# Fitting a minibinder to a Uma2 family endonuclease

The site on this bacterial Uma2 family endonuclease posed a mixed chemical problem. Aromatic and aliphatic side chains lay among threonines and charged groups, spread over helix, strand and loop. A binder had to cover the greasy surfaces without stranding their polar neighbors away from water.

Target sequence: MIHREETVLQDWDLTQIINGKEIMSPSPKSYHQKISKRIHRILDGYVEKENLGEIYNAPLDVILEEDINRVQPDLIFISKENADIVKDWIRGVPDLLVEIVSKSSFHLDTIEKKELYEKYSVKEYWIVLPEYATVEIYSLDGNQYKLFSTATDDQVVKSKLLNGLSFSVAPLFE

Starting minibinder, 77 residues: MSKEEIDGIAFLMLEIAKKAPKEQRQKIMEAVAEFLLNPSKDPYKQAIKIMQAYLPDNPEIAEEFRRELEELRKALQ

Computed backbone of the complex, before any changes:
Amino acid sequence: MIHREETVLQDWDLTQIINGKEIMSPSPKSYHQKISKRIHRILDGYVEKENLGEIYNAPLDVILEEDINRVQPDLIFISKENADIVKDWIRGVPDLLVEIVSKSSFHLDTIEKKELYEKYSVKEYWIVLPEYATVEIYSLDGNQYKLFSTATDDQVVKSKLLNGLSFSVAPLFE
Amino acid sequence: MSKEEIDGIAFLMLEIAKKAPKEQRQKIMEAVAEFLLNPSKDPYKQAIKIMQAYLPDNPEIAEEFRRELEELRKALQ
């Protein structure tokens, strides 16, 4: 190898690939990271208490299909029964994914990724919309997503997959 | 009907939801989520019906939505 830095640069490739197309995203803002931390605490607290599996956060590759669909969801739940997909990266289909939407990612998260996660049968998908103080939870009904729970402002949202997990959404957006 | 139209219409409805009274905002947000799951053959008409149902007492906001929706339709033709 002429230059070792080329290999290191490939290992730092944080691009996503959606249906074979590379997607570049800007670094998230501090508010995004604050919301992510709050959601992480809620998820990890419940999952650990109930001994259900593991929570991971971006940056981390989820490889749904090698070279075709590679994503970096904001938060990832993998059940104990599904632990075999956890390698150096995640290679397979997580049980629950969370995306925290920015204005620049609206189409990606609300349409493209929703369709992608439905296609690969991700059991539950959370779309978090900070600009609208809203959380939407989609759950598979057969092979199609249905809106299972949604909450805006001081309302409470409920998970189907994590049965017994519910929380008011307003504190996420403070 | 293109994904760009569906996305643009949904974005306009969400921006109007920010201006809606609090109790209507929640209903509009849910309606937009369902719109994105199941857009009709005429998504512009569908969006107008959604806003009419949830903003009956806010004619200024409803008229703003109608104007912005027409501009979107023109821009995408």
């Amino acid at each position: 190898m002429i230059h070792r830095e080329e290999t290191v640069l490939q290992d730092w490739d944080l691009t996503q690939i959606i249906n074979g197309k590379e997607i570049m995203s800007p670094s998230p803002k501090s508010y995004h990271q604050k919301i992510s931390k709050r959601i992480h605490r809620i998820l990890d607290g419940y999952v650990e208490k109930e001994n259900l599996g593991e929570i991971y956060n971006a940056p981390l590759d989820v490889i749904l299909e090698e070279d075709i669909n590679r994503v970096q969801p904001d938060l990832i739940f993998i059940s104990k029964e599904n632990a075999d997909i956890v390698k150096d990266w995640i290679r397979g289909v997580p049980d629950l994914l969370v995306e925290i939407v920015s204005k620049s990612s609206f189409h990606l998260d609300t349409i493209e990724k929703k369709e992608l996660y439905e296609k690969y049968s991700v059991k539950e998908y959370w779309i978090v919309l900070p600009e609208y103080a809203t959380v939407e939870i989609y759950s598979l009904d057969g092979n199609q997503y249905k809106l299972f729970s949604t909450a805006t402002d001081d309302q409470v949202v409920k998970s189907k997959l994590l049965n017994g997990l519910s929380f008011s959404v307003a504190p996420l957006f403070e | 009907m293109s994904k760009e139209e569906i996305d643009g219409i949904a974005f306009l409805m969400l921006e109007i939801a920010k201006k809606a009274p609090k109790e209507q905002r929640q209903k509009i947000m849910e309606a937009v989520a369902e719109f994105l799951l199941n857009p009709s053959k005429d998504p512009y008409k569908q969006a107008i019906k959604i806003m009419q149902a949830y903003l009956p007492d806010n004619p200024e906001i409803a008229e703003e939505f109608r104007r912005e929706l027409e501009e979107l339709r023109k821009a995408l033709q």

All structures and binding outcomes here came from computation, not measurement. A script chose the edits and applied each set to the best binder so far, the running best.

## Trial 1: E15L, M29R, E30R, E34W

In binder helix 1, E15 hydrogen-bonded to target Y132 near the like-charged E131. In helix 2, M29 lay against target Y132 and T134, E30 met T150, and E34 grazed L147.

In this variant, the predicted bond with the target was far weaker than in the running best. No reliable pose emerged, so the loss could not be traced to any contact.

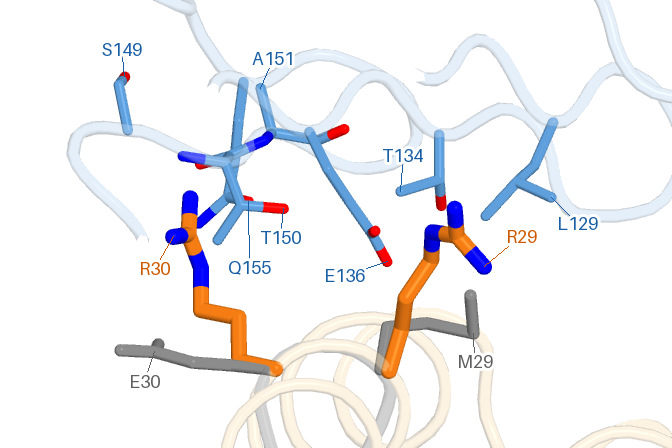
M29R and E30R, overlaid on the earlier pose near target T134, E136 and T150, with old side chains gray, new ones orange and target residues blue. The close-ups each come from a single predicted structure, whose polar contacts are dashed; only those that persist from model to model count as bonds in the text.

## Trial 2: F11I, L14E, A33V, L36R

Binder F11 touched target K103, while L14 rested on F106 and Y132. In helix 2, A33 skimmed target E136, Y138 and L147, and L36 contacted I111.

This set sharply weakened predicted affinity and left the placement uncertain. Charging two leucine positions that faced nonpolar surfaces was a plausible cause, though neither edit was isolated.

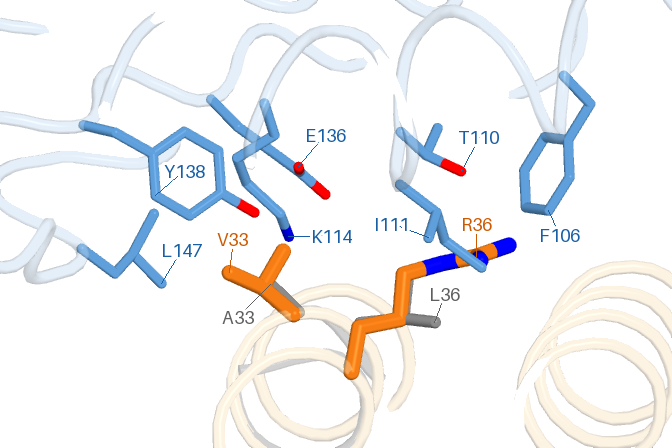
L36R and A33V, overlaid on the earlier pose beside target I111, Y138 and L147.

## Trial 3: D7N, K18R, L36Y, L37I

Binder D7 lay against target F106 and H107, and K18 formed a salt bridge with E131 while touching Y132. Binder L36 met target I111, and L37 met K114 and Y138.

The computed effect on binding was strongly unfavorable. Several swaps were chemically mild, and without a dependable pose the loss went unexplained.

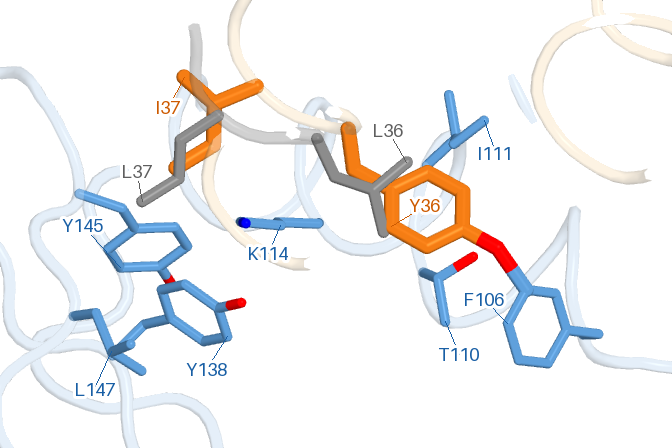
L37I and L36Y near target I111, K114 and Y138.

## Trial 4: Q26R, M29E, A33V, L37I

These edits all fell in helix 2. Binder Q26 hydrogen-bonded to target Q155, M29 covered Y132 and T134, A33 brushed the strands around Y138, and L37 reached K114 and Y138.

The variant's modelled bond was much weaker than in the running best. Its docking was unresolved, and no single edit could be blamed.

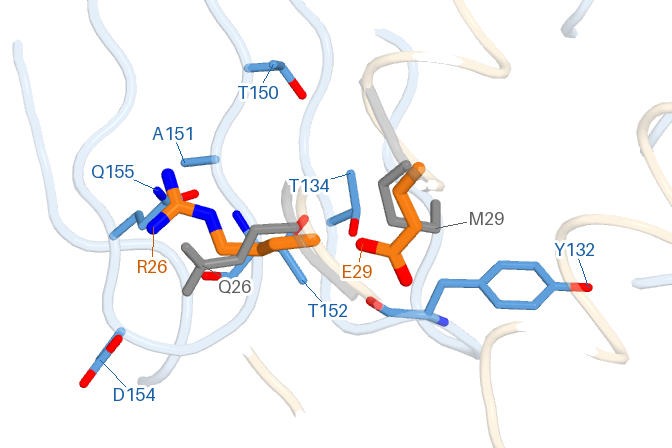
Q26R and M29E, superimposed on the earlier pose by target Y132, T134 and Q155.

## Trial 5: K3R, M29L, E30D, E34Q

Binder K3, early in helix 1, paired with target E115 and touched H107 and I111. Binder M29 contacted target Y132 and T134, E30 met T150, and E34 just reached L147.

Together, the edits greatly reduced expected affinity. No trustworthy pose remained to show why such conservative changes mattered.

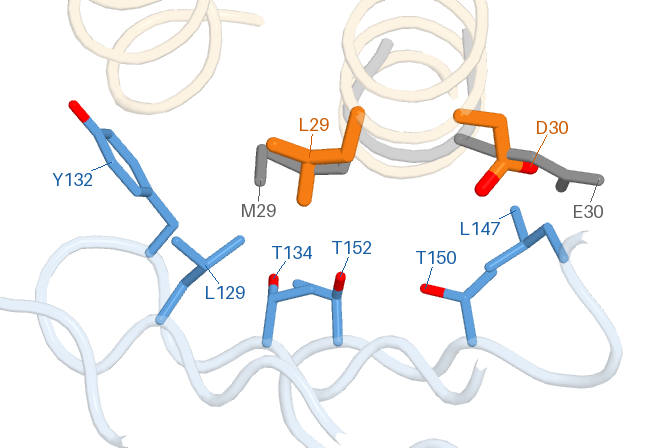
M29L and E30D beside target Y132, T134 and T150.

## Trial 6: L14Q

Binder L14, in helix 1, nestled against the target's aromatic F106 and Y132.

The predicted effect of L14Q on binding was heavily unfavorable, and the binder had no settled placement. A polar amide probably made a poor substitute for hydrocarbon against those rings, since burying it costs hydrogen bonds to water.

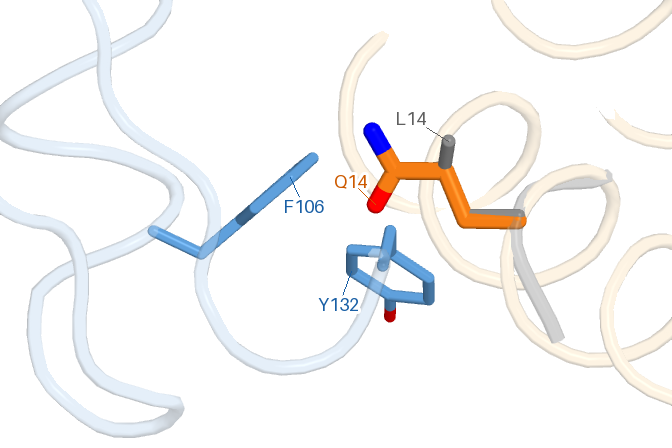
L14Q, overlaid on the earlier pose next to target F106 and Y132.

## Trial 7: R25G

Binder R25, in helix 2, leaned on target T152 and formed a salt bridge with D153.

In the R25G variant, the computed bond was far weaker than in the running best, with no reliable pose. Glycine removed the charged side chain and may also have loosened the helix.

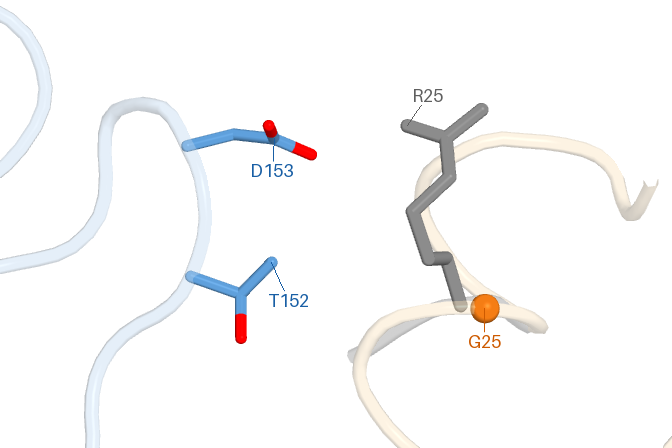
R25G, superimposed on the earlier pose beside target T152 and D153.

## Trial 8: Q26H

Binder Q26, in helix 2, touched and hydrogen-bonded to Q155 in a target loop.

Note re Q26H: it improved predicted affinity for the target. Histidine kept the hydrogen bond and added packing against target T150 and T152, although binder F11 lost touch with K103. The flat, polar ring seemed to cover the threonines while still satisfying the glutamine. Q26H was carried forward.

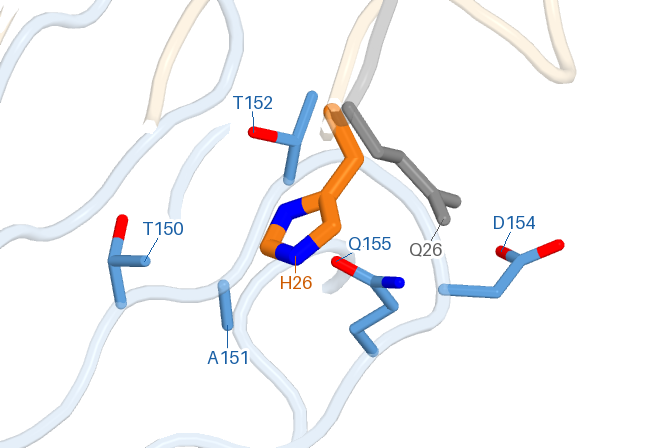
Q26H among target T150, T152 and Q155.

## Trial 9: D7S

In the running best, D7 of binder helix 1 hydrogen-bonded to target H107 and pressed against H107 and I111.

The computed effect of D7S on binding was strongly favorable. Serine preserved those contacts and also reached target F106. Elsewhere, binder K3, A10 and E15 gained packing on target I111, F106 and Y132, respectively. A small neutral hydroxyl probably let the helix settle without burying a charge. D7S was kept alongside Q26H.

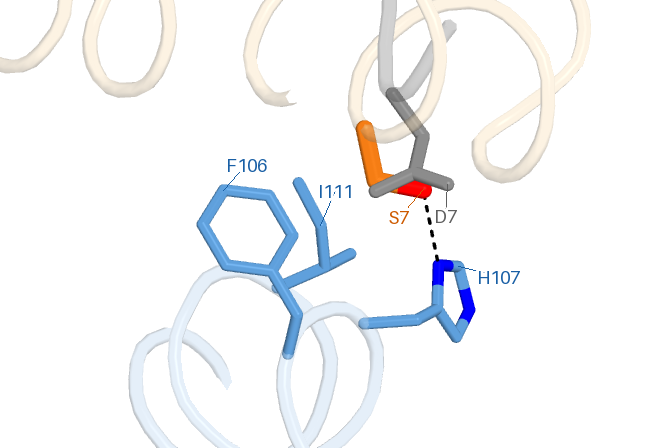
D7S facing target F106, H107 and I111.

## Trial 10: E4M, A10P, M29I, E30D

Binder E4 touched target H107, A10 touched F106, M29 lay on Y132 and T134, and E30 met T150.

This variant's predicted bond was far weaker than in the running best. Binder M4 still met target H107, but I29 lost Y132, and P10 and D30 only grazed their partners. Proline may have distorted helix 1, though thinner packing along helix 2 could also have contributed.

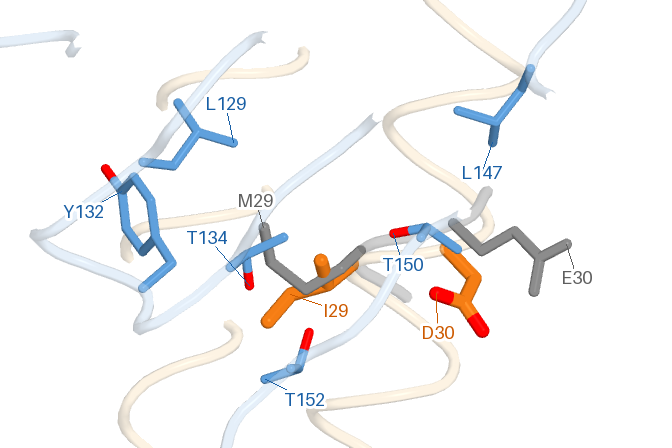
M29I and E30D near target Y132, T134 and T150.

## Trial 11: F11P

Binder F11, within helix 1, now rested against target K103 and F106.

Note re F11P: it severely weakened modelled affinity. Proline retained only target F106, and binder S7, E15 and A33 lost packing on I111, Y132 and L147, respectively. These scattered losses suggested a disturbed helix, as proline cannot donate a backbone hydrogen bond.

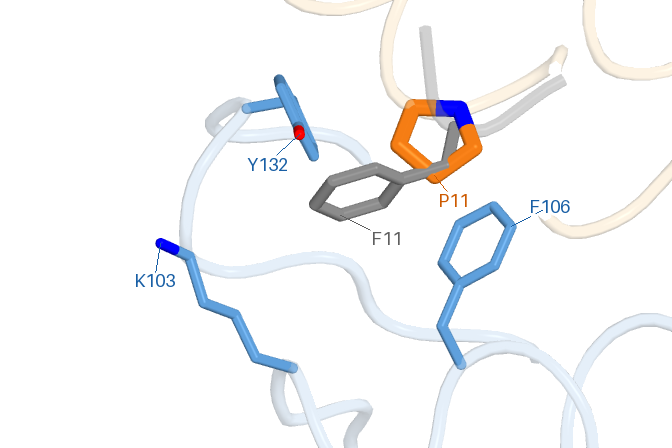
F11P with target K103, F106 and Y132.

## Trial 12: E34R

Binder E34, in helix 2, lay against L147 on a target strand.

The predicted effect of E34R on binding was essentially null, and the edit was not kept. Arginine touched the same leucine, suggesting that the sign of the charge mattered little here.

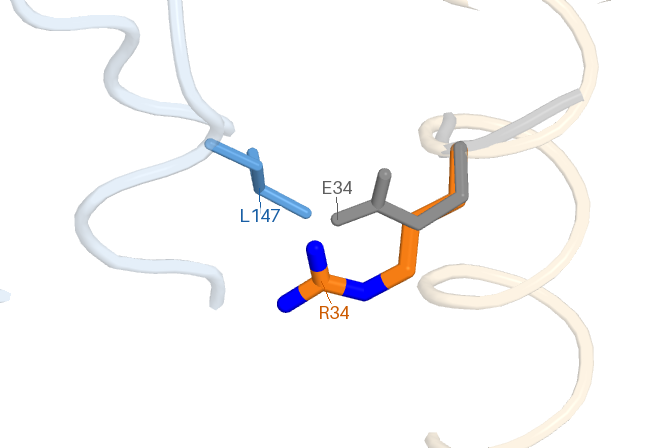
E34R beside target L147.

## Trial 13: K18L, H26W, E30K, E34D

Binder K18 bridged to target E131 and touched Y132, while H26 hydrogen-bonded to T152 and Q155. Binder E30 and E34 met target T150 and L147, respectively.

In this variant, the computed bond was weaker than in the running best. The salt bridge and those hydrogen bonds vanished, D34 scarcely reached target L147, and binder L37 lost Y145 and K146. The missing polar partnerships were a likely cost, although none was tested alone.

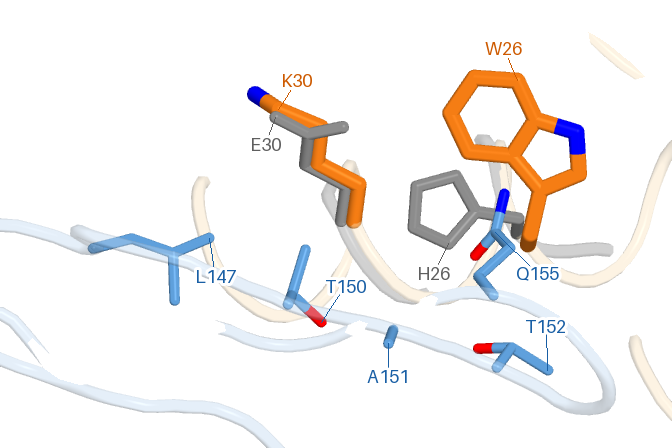
H26W and E30K near target T150, T152 and Q155.

## Trial 14: F11L

The ring of binder F11 contacted target K103 and F106.

Note re F11L: it left predicted affinity about as it was. Leucine kept the F106 contact, while target K103 gained a salt bridge with binder E15 but came near the like-charged K18. An aromatic ring thus seemed dispensable if the replacement suited a helix. The running best retained F11.

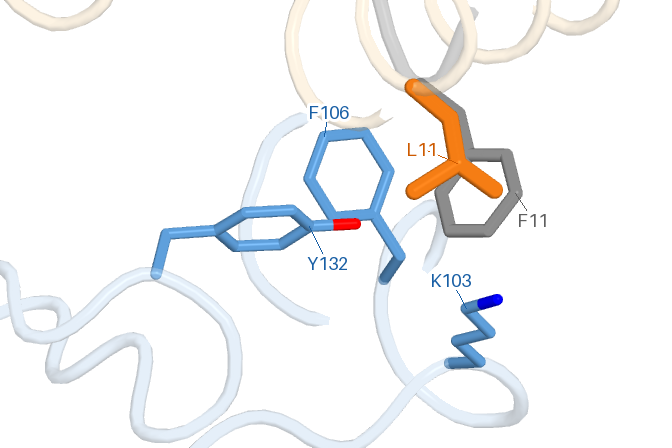
F11L alongside target K103, F106 and Y132.

## Trial 15: K18L, E30P, A33V, E34L

Binder K18 paired with target E131 and touched Y132, E30 met T150, and both A33 and E34 contacted L147.

The modelled effect on binding was strongly unfavorable, with no credible placement. Proline inside helix 2, removal of the lysine's charge and crowding by valine were all possible causes.

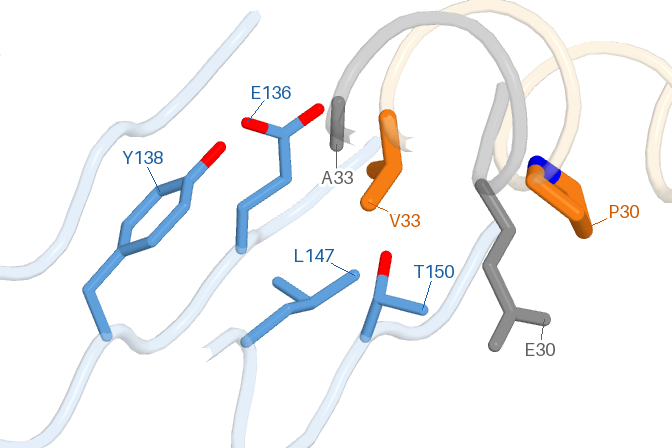
A33V and E30P, overlaid on the earlier pose near target Y138, L147 and T150.

## Trial 16: L14M, M29Y, V32A, E34L

Binder L14 sat against target F106 and Y132, M29 against Y132 and T134, and E34 against L147. Binder V32, in helix 2, made no consistent target contact.

In this variant, the predicted bond was stronger than in the running best. Binder M14 and L34 kept their predecessors' partners, Y29 spanned target Y132 and T152, and A32 stayed off the interface. Binder K22 gained a salt bridge to target D154 and H26 a hydrogen bond to D153, while A33 lost L147. Better nonpolar coverage and closer engagement of the acidic loop may have helped, but no edit could be credited alone. All four were carried forward.

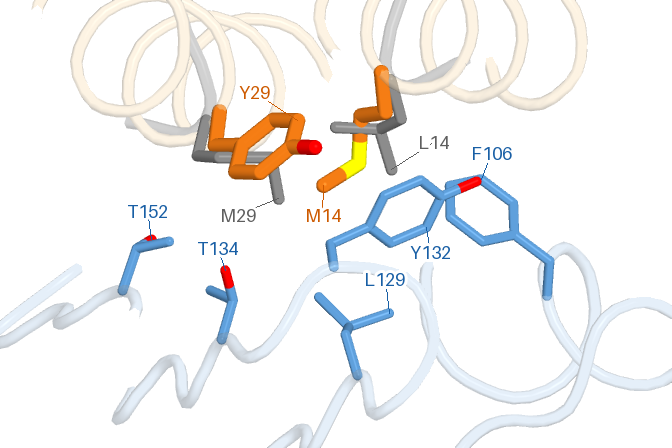
M29Y and L14M among target F106, Y132, T134 and T152.

## Trial 17: K3G, F11Y, K22R, L37F

Binder K3 paired with target E115 and touched I111, F11 met F106, and K22 paired with D154. Binder L37 nestled among target K114, Y138, Y145, K146 and L147.

This set weakened expected affinity for the target. Binder Y11 added target K103 and R22 added D153, but G3 lost the salt bridge, F37 kept only Y145 and K146, and L36 left I111. The losses apparently outweighed the gains, perhaps partly because phenylalanine fitted the leucine's niche poorly.

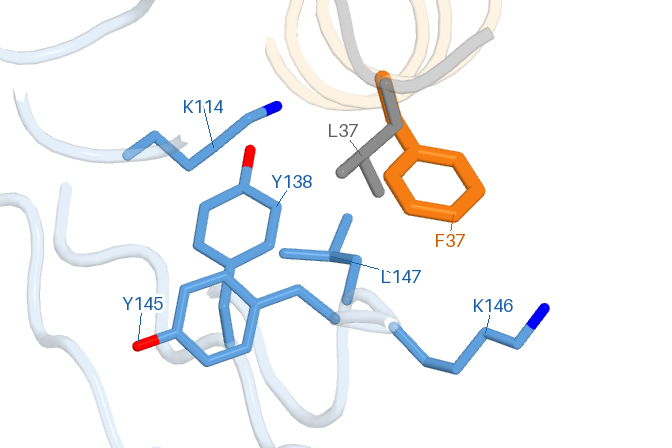
L37F beside target K114, Y138, Y145, K146 and L147.

## The overall best design

The design from trial 16 carried D7S, L14M, Q26H, M29Y, V32A and E34L. It was predicted to bind far better than the start, with a confidently modelled interface.

Final sequence: MSKEEISGIAFLMMEIAKKAPKEQRHKIYEAAALFLLNPSKDPYKQAIKIMQAYLPDNPEIAEEFRRELEELRKALQ

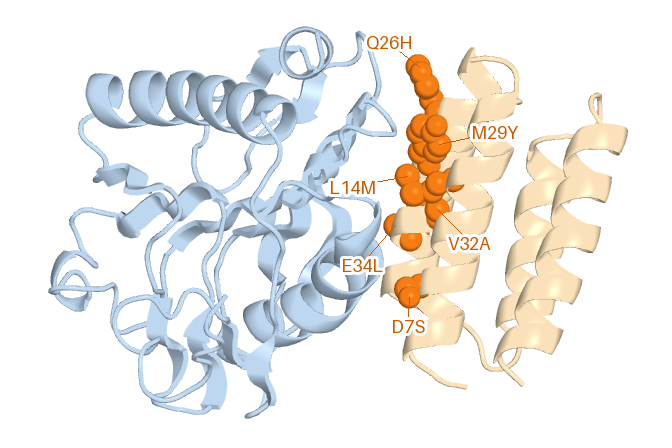
The final complex, with the target pale blue, the binder pale orange and side chains differing from the start as orange spheres.

## What this target wanted from a binder

Along binder helix 1, the predictions favored a small, neutral hydrogen-bonding residue at position 7 facing target H107, and a nonpolar one at 14 against F106 and Y132. Position 11 accepted phenylalanine or leucine.

Along helix 2, they favored histidine at 26 beside target T152 and Q155, and arginine at 25 opposite D153. The best model also placed tyrosine at 29 against target Y132, and leucines at 34, 36 and 37 over L147, I111 and Y138. Its lysines at 3, 18 and 22 paired with target E115, E131 and D154. Support for the tyrosine, leucines and lysines came only from contacts and combined edits, and position 34 also tolerated either charge.

The predictions argued most directly against proline at binder position 11, glutamine at 14 and glycine at 25. More broadly, they favored keeping both helices intact, covering the target's aromatic rings with nonpolar side chains, and preserving the salt bridges around them.